Designing an antibody Fv against phosphoribosylpyrophosphate synthetase

The target is phosphoribosylpyrophosphate synthetase from Flavobacteriaceae: MILSSHKTILEDIQIAKENGFAVDFLFKDNIIYDRATNKGYTKNDCVLVEYCRYEGLNDPSDVSILFLIACDDGIKGCLSNNYGIYADIDLMQFALSLRSQYQESS

The starting Fv, with heavy (HC) and light (LC) chains each numbered sequentially: VH: EVQLVQSGAEVKKPGASVKVSCKASGYTFTDYKIHWVRQAPGQGLEWIGGIVPGSGSTIYRRKFQGRVTMTADTSTSTVYMELSSLRSEDTAVYYCARRVRGYLDYWGQGTLVTVSS VL: DVQVTQSPSSLSASVGDRVTITCRSSQSLLFLGRWNRLSWYLHKPGKAPQLLIYEASNRASGVPDRFSGSGSGTDFTLTISSLQPEDFATYYCMQSLSDPLTFGQGTKVEIK

Here is the predicted structure of the unmutated complex.
Amino acid sequence: MILSSHKTILEDIQIAKENGFAVDFLFKDNIIYDRATNKGYTKNDCVLVEYCRYEGLNDPSDVSILFLIACDDGIKGCLSNNYGIYADIDLMQFALSLRSQYQESS
Amino acid sequence: EVQLVQSGAEVKKPGASVKVSCKASGYTFTDYKIHWVRQAPGQGLEWIGGIVPGSGSTIYRRKFQGRVTMTADTSTSTVYMELSSLRSEDTAVYYCARRVRGYLDYWGQGTLVTVSS
Amino acid sequence: DVQVTQSPSSLSASVGDRVTITCRSSQSLLFLGRWNRLSWYLHKPGKAPQLLIYEASNRASGVPDRFSGSGSGTDFTLTISSLQPEDFATYYCMQSLSDPLTFGQGTKVEIK
Repeated sequence: MILSSHKTILEDIQIAKENGFAVDFLFKDNIIYDRATNKGYTKNDCVLVEYCRYEGLNDPSDVSILFLIACDDGIKGCLSNNYGIYADIDLMQFALSLRSQYQESS
Repeated sequence: EVQLVQSGAEVKKPGASVKVSCKASGYTFTDYKIHWVRQAPGQGLEWIGGIVPGSGSTIYRRKFQGRVTMTADTSTSTVYMELSSLRSEDTAVYYCARRVRGYLDYWGQGTLVTVSS
Repeated sequence: DVQVTQSPSSLSASVGDRVTITCRSSQSLLFLGRWNRLSWYLHKPGKAPQLLIYEASNRASGVPDRFSGSGSGTDFTLTISSLQPEDFATYYCMQSLSDPLTFGQGTKVEIK
């Protein structure tokens, strides 16, 4: 487990990068993209490794979520979203529909 | 039901190009990569490359780099593979296949491309 | 590049025989320490290849239970417990841990 809800999302993004999740993913039209290369990945190319929710320091309704994702070509990265009324619902559905590394341990 | 339907057989002369189509149906086209595999007479299966239809991102086997171009048209759910500067050793059956989690679960019927003088 | 090598290259068998085919990889095919990126295909002349086994041991939909896959890491086996007339074909393993995707050279199963 790399992420902790007791940290800020920015702290955990930095920790994730230090642990090999160095790609910044962007989401558009049911595809995530490596921001640096514009290489695209479908939901069937990726595994959800870990995720965590974060509350805003001054506004508890300002919730963010960070997803750690590993793709078929071996790259790993971060995908973030607002949670609650400002959530990108398609992004949330994309990320939560991925095969999960942790859900198969039971 | 998932189907991949390919264009018909082609006969080409050396130096020409061929463009094979692969029309997908029965699933969300942009959720899956399409890969191309060929088999020359008397040979095994050889991977050519693949495309992510929604983004147009491609990957090609090194030996085909510079001669192969893959494109997708999301409005028709169709992928194209164009192979240029054809040689007699490019004579093969060309297959498109849907990739999921590192395996190829549905295959097109194949397109015979014959390169002869 | 990751290489996979099948054994044998061909075999002759009778209906009802147990058949085993091996596939060895030049490096481990475990993805994220959990999923073997190894799949098996059946191919008959004039037909498209057909997925039999994915992730080393899972049967694809519609594949009869006489087909089974086993192994992990570098060594994998396809077993046909009781060969049927429709099983005379060429079988391929494929690794998908890294690009380029690579197939074994094939194993032709012929009627004795």

All structures and binding outcomes here are computed predictions, untested by experiment.

Round 1. HC D31 in CDR-H1 forms a salt bridge with target K43 and backbone hydrogen bonds to T42 and N44. LC R37 in CDR-L1 pairs with target D72. Do HC D31E and LC R37Y compromise binding? Result: Yes, predicted binding falls sharply, and the starting design remains the current lead. The variant cannot be placed reliably, but tyrosine's lack of a positive charge is a plausible cause.

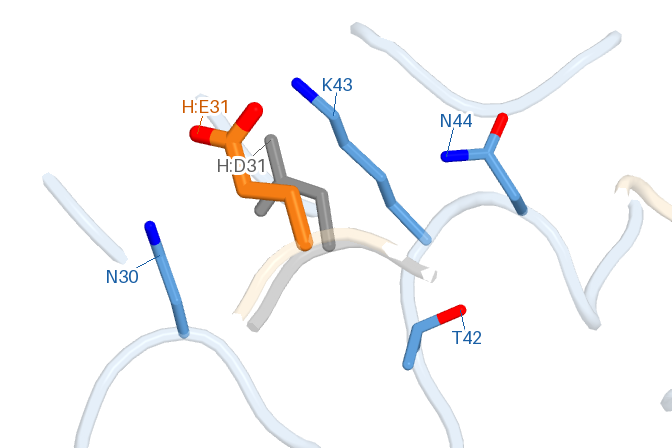
HC D31E is overlaid on the earlier pose near target K43 and N44, with the old side chain gray, the new one orange and target residues blue. Throughout, dashed lines are the polar contacts of just the one model drawn; the text counts only contacts that most of the models share.

Round 2. HC V52 in CDR-H2 rests against target G40. HC R101 in CDR-H3 bonds backbone to backbone with target N44 and lies against the similarly charged target R99. Do HC V52T and R101H make the Fv bind better? Result: Yes, predicted binding rises greatly, and this becomes the current lead. HC T52 only grazes the target, while HC H101 keeps the backbone bond and contacts target N44 and R99. New hydrogen bonds reach target N30 and S100. Reduced repulsion probably helps, though neither mutation is tested alone.

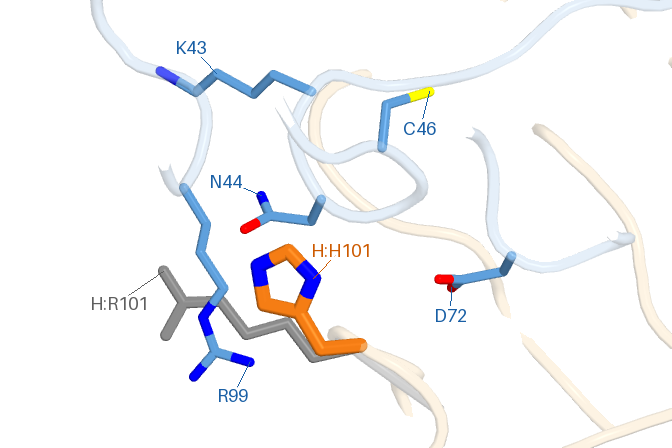
HC R101H is shown with target N44 and R99.

Round 3. HC T30 in CDR-H1 hydrogen-bonds to target N30, and LC R34 in CDR-L1 to the backbone of target S100 and Q101. Does HC T30N with LC R34L enhance affinity over the current lead? Result: No, predicted affinity is much diminished. The asparagine skims target I31 and T42, the leucine leans on target Q101, and HC D31 also loses its bond to target N30. Shedding these bonds without replacement may explain the drop.

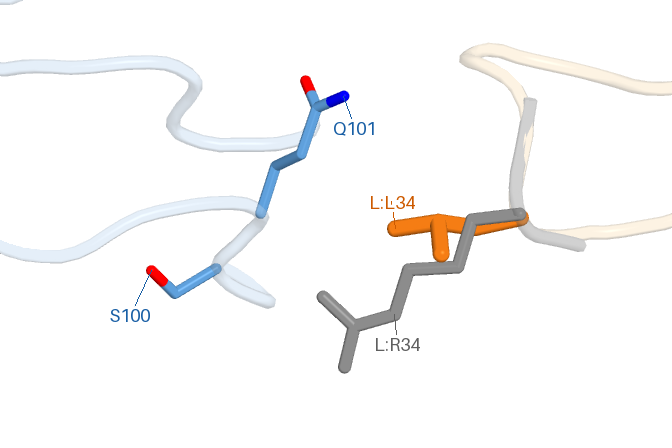
LC R34L is shown with target S100 and Q101.

Round 4. LC R34 holds that target backbone, while LC E55 in CDR-L2 forms a salt bridge with target R99. LC R34I with E55A: keep or toss? Result: Toss; modelled binding worsens greatly. No dependable pose emerges, but neither new side chain can make those polar interactions, which likely matters.

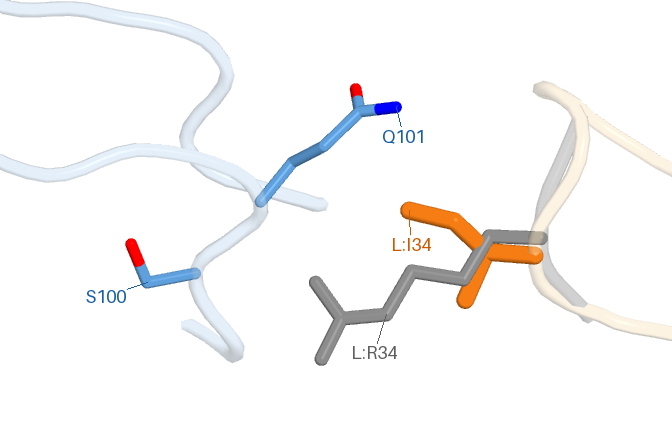
LC R34I is overlaid on the earlier pose near target S100 and Q101.

Round 5. HC G54 in CDR-H2 brushes target I31 and Y33, and HC V100 in CDR-H3 contacts target N44. Are HC G54H and V100H deleterious? Result: Yes, they are predicted to be. HC H54 meets target D29 and I31, and HC H100 hydrogen-bonds to target N44, but both bonds to target N30 disappear. The added bulk may shift neighbouring CDR-H1.

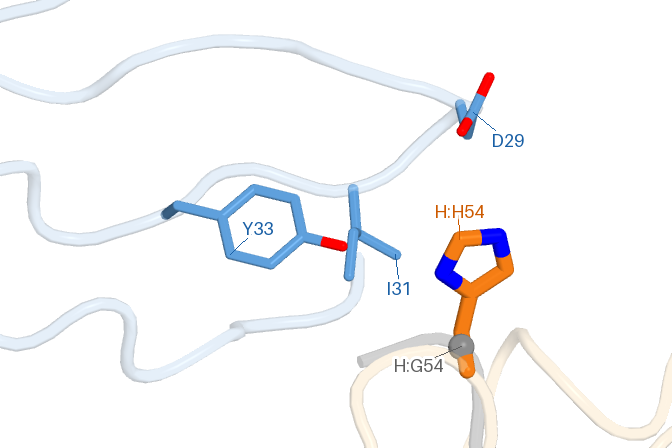
HC G54H is shown with target D29, I31 and Y33.

Round 6. HC R99 in CDR-H3 forms a salt bridge with target D72, and LC F31 in CDR-L1 lightly touches target V47, C71 and D72. Does HC R99S with LC F31L make a weaker or stronger partner? Result: Much weaker, the prediction suggests. Losing the charge pair may contribute, though there is no trustworthy structure to check.

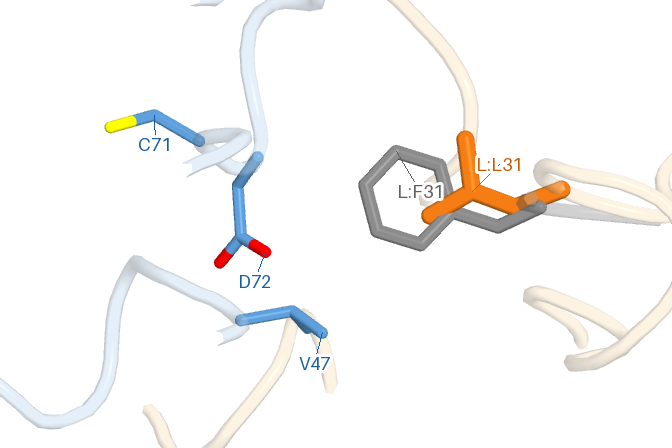
LC F31L is overlaid on the earlier pose near target V47, C71 and D72.

Round 7. HC S57 in CDR-H2 hydrogen-bonds to the backbone of target G40, while HC H101 sits against target N44 and R99. Do HC S57Q and H101S compromise binding? Result: Yes, severely, according to the model. The pose is uncertain; glutamine may be too long for the backbone bond, and serine too small to replace the ring.

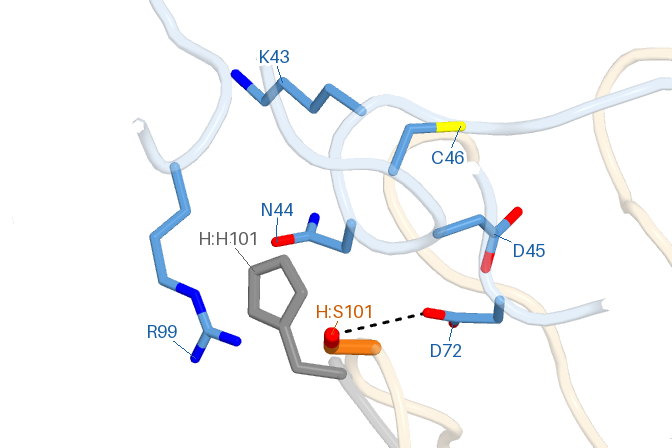
HC H101S is shown with target N44 and R99.

Round 8. HC S55 in CDR-H2 contacts target Y33, near the bond from HC S57 to target G40. Do HC S55F and S57V improve binding? Result: No, the variant is expected to bind worse. Phenylalanine spreads over target K28, I31 and Y33, and valine meets target N38 and K39. However, the bonds to target G40 and N30 go, as does HC R99's salt bridge. Extra packing apparently fails to repay these losses.

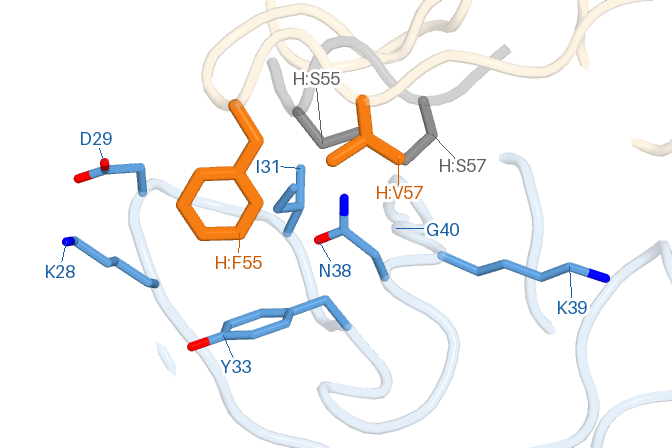
HC S55F and S57V are shown with target I31, Y33, K39 and G40.

Round 9. HC H101 contacts target N44 and R99, while LC F31 makes only glancing contacts. Does the reversion HC H101R with LC F31W enhance affinity? Result: No, computed affinity is greatly diminished. Tryptophan covers target V47, A70 and C71, but LC L32 loses target V47 and the bonds to target N30 vanish. Arginine again sits beside target R99, supporting the idea that repulsion at this spot is costly.

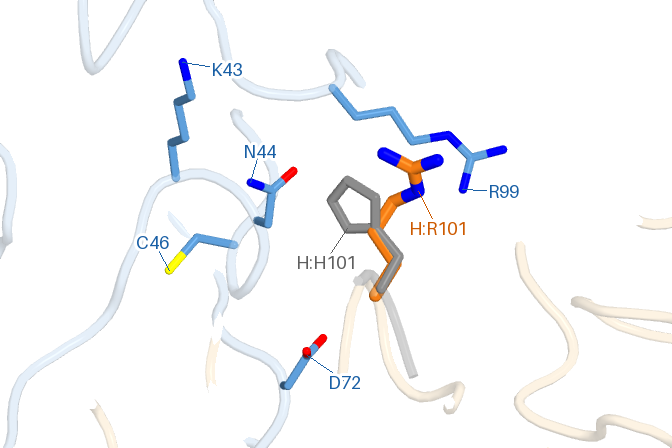
HC H101R is shown with target N44 and R99.

Round 10. HC D31 engages target N30 and the T42 to N44 loop, while LC F31 grazes target V47, C71 and D72. HC D31G with LC F31P: keep or toss? Result: Toss; predicted binding is far worse. The model settles on no clear pose. Glycine cannot pair with target K43, and either mutation could reshape its loop.

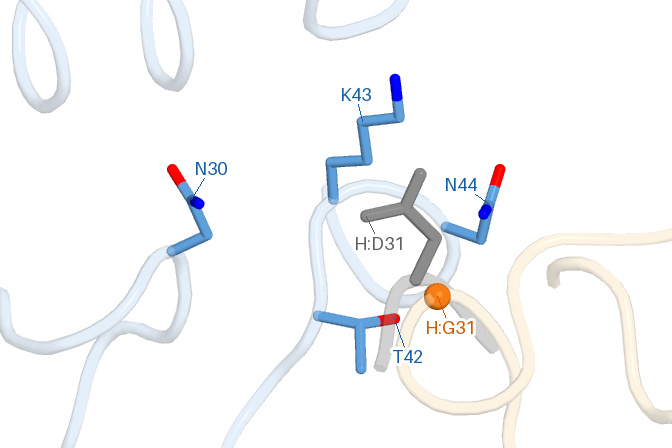
HC D31G is shown with target N30, T42, K43 and N44.

Round 11. HC K33 in CDR-H1 forms a salt bridge with target D45, whereas HC Y103 in CDR-H3 has no lasting contact. Are HC K33Q and Y103R deleterious? Result: No, they are predicted to be advantageous, and both join the current lead. Glutamine hydrogen-bonds to target D45, and the HC G102 backbone gains a bond to target D72. These may outweigh losing the bonds to target N30 and placing HC R103 near the positive target R99.

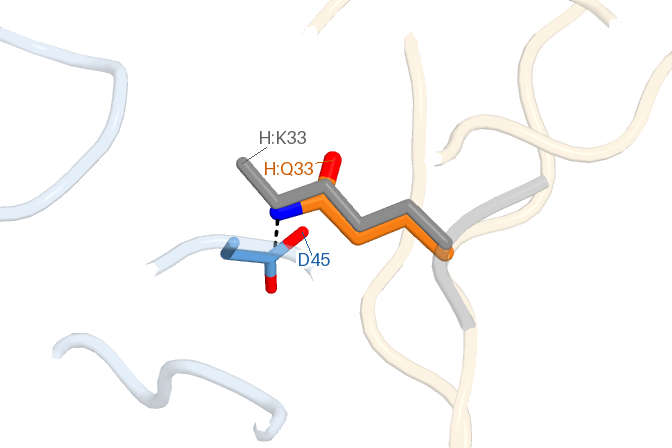
HC K33Q is shown with target D45.

Round 12. HC Y32 in CDR-H1 lies against target N44, and HC R99 now only brushes target D72. Do HC Y32W and R99K make a weaker or stronger partner? Result: Far weaker, it appears from the model. Tryptophan still contacts target N44, but lysine finds no stable partner and HC G102 loses its bond to target D72. Even conservative mutations can seemingly unsettle CDR-H3.

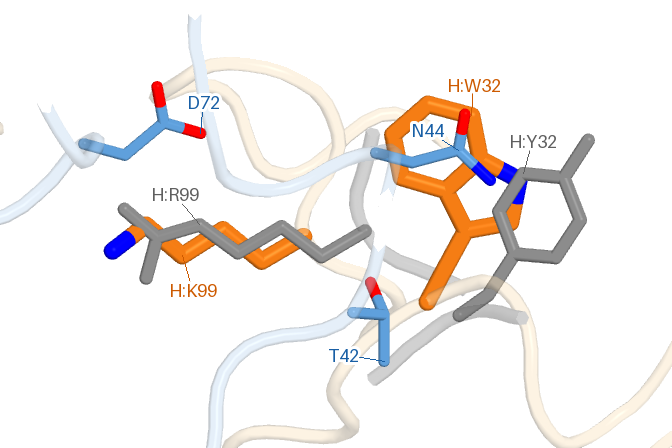
HC Y32W and R99K are shown with target T42, N44 and D72.

Round 13. In CDR-L1, LC R34 bonds to the backbone of target Q101, and LC W35 nestles against target V47, R99 and Q101. Do LC R34H and W35S compromise binding? Result: Yes, predicted binding declines. Histidine keeps the backbone bond, but serine scarcely reaches target R99. LC L32 loses its bond to target Q101 and cedes target V47 to LC F31. Removing the large ring is the likelier cause.

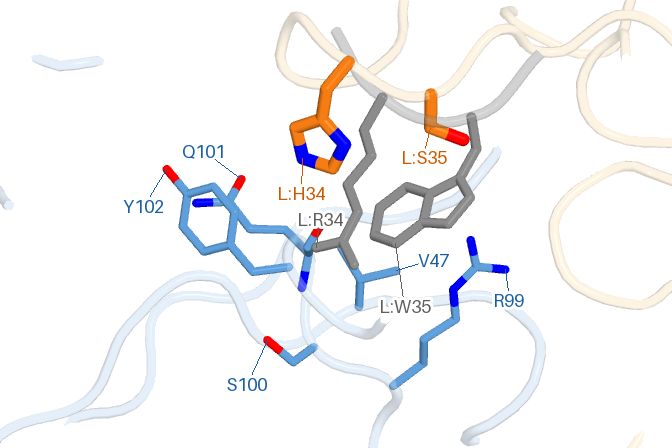
LC R34H and W35S are shown with target V47, R99 and Q101.

Round 14. LC R34 bonds to target Q101, and LC E55 pairs with target R99. Do LC R34Y and E55W make the Fv bind better? Result: No, it is predicted to bind much worse. Neither aromatic residue holds a contact, and LC L32 lets go of target V47 and its bond to Q101. A new bond from HC R99 to the target D72 backbone seems too little compensation.

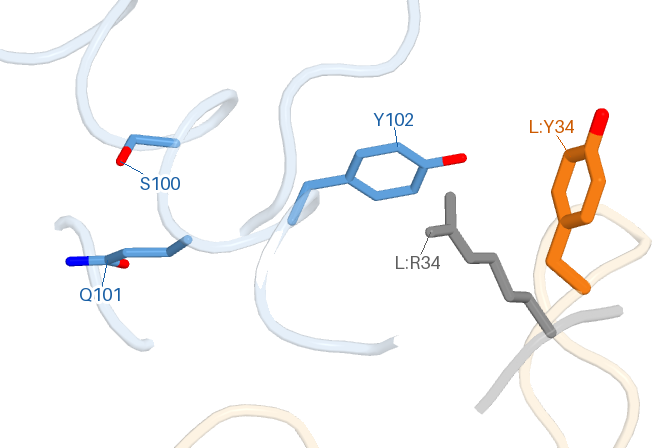
LC R34Y is shown with target S100, Q101 and Y102.

Round 15. HC S55 touches target Y33, and HC V100 touches target N44. Do HC S55A and V100I enhance affinity? Result: Yes, predicted affinity is enhanced, and both enter the current lead. Alanine contacts target strand residues I31 and Y33, while isoleucine stays on target N44. Modest nonpolar changes may refine the fit without disturbing nearby bonds, though their separate contributions are unknown.

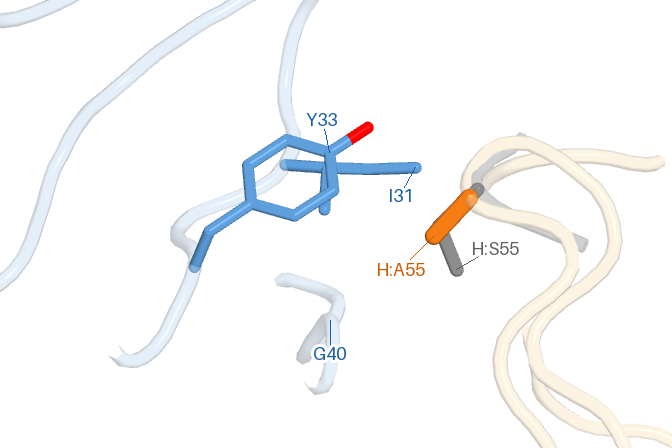
HC S55A is shown with target I31, Y33 and G40.

Round 16. LC R34 now bonds to the backbone of target Q101 and E104 and forms a salt bridge with E104. LC D99 in CDR-L3 skims target K39 and D73. LC R34Y with D99Q: keep or toss? Result: Either; predicted binding is about the same, and the current lead stays. Tyrosine rests on target E104, and glutamine remains peripheral. Added packing by LC F31 and W35 may offset the lost bonds. This tolerance points to LC E55W as the larger problem in round 14.

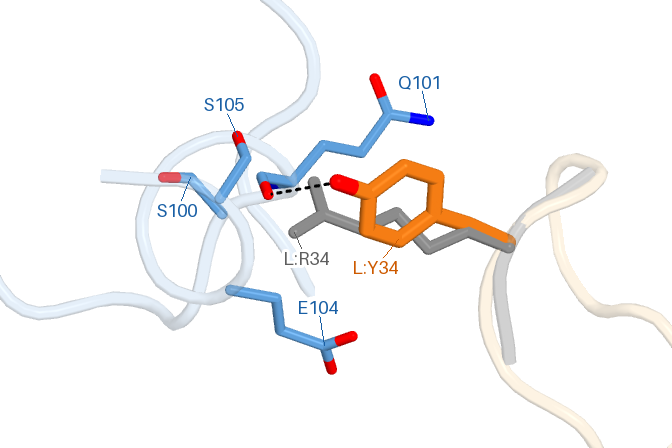
LC R34Y is shown with target Q101 and E104.

Round 17. LC R34 and E55 form salt bridges with target E104 and R99, respectively. Are LC R34Q and E55R deleterious? Result: Yes, modelled binding suffers. Glutamine disengages, and arginine only grazes target Y102 and Q103. HC H101 shifts from target R99 to Q101. Losing both charge pairs probably accounts for the decline.

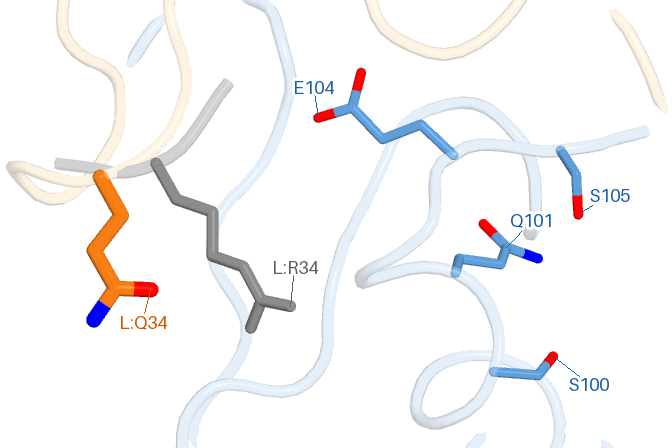
LC R34Q is shown with target Q101 and E104.

The best design carries HC K33Q, V52T, S55A, V100I, R101H and Y103R, from rounds 2, 11 and 15, with the LC unchanged. Its interface is confidently modelled, and it is predicted to bind far better than the start.

Its sequence is: VH: EVQLVQSGAEVKKPGASVKVSCKASGYTFTDYQIHWVRQAPGQGLEWIGGITPGAGSTIYRRKFQGRVTMTADTSTSTVYMELSSLRSEDTAVYYCARRIHGRLDYWGQGTLVTVSS VL: DVQVTQSPSSLSASVGDRVTITCRSSQSLLFLGRWNRLSWYLHKPGKAPQLLIYEASNRASGVPDRFSGSGSGTDFTLTISSLQPEDFATYYCMQSLSDPLTFGQGTKVEIK

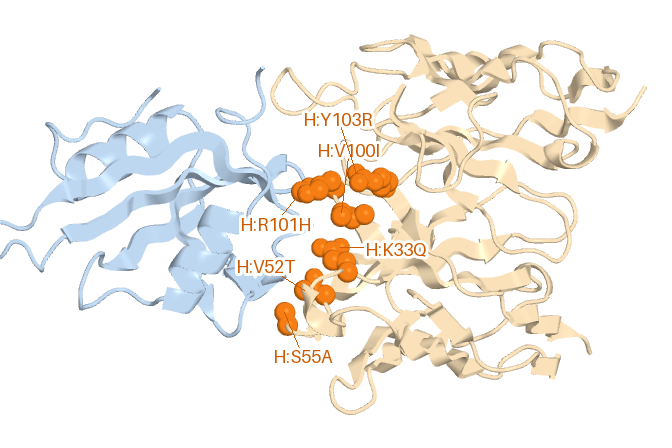
The final complex shows the target in pale blue and the binder in pale orange, with side chains that differ from the start as orange spheres.

What does this target want? Along its T42 to D45 loop, the predictions favor an acidic HC D31 facing target K43, a hydrogen-bonding HC Q33 at target D45, and HC Y32, I100 and H101 around target N44. They favor small CDR-H2 side chains: HC T52 and S57 bonding to the target G40 backbone, and HC A55 against target I31 and Y33.

Elsewhere they favor hydrophobic LC L32 and W35 over target V47, an acidic LC E55 opposite target R99, and a basic LC R37 joining the HC G102 backbone at target D72. LC R34 reaches target Q101 and E104, though tyrosine there is tolerated in one pairing.

The predictions argue against arginine at HC 101, extra bulk in CDR-H2, shrinking LC W35, and replacing HC D31, HC R99, LC F31 or LC E55. Because every round changes two residues, each preference remains an inference.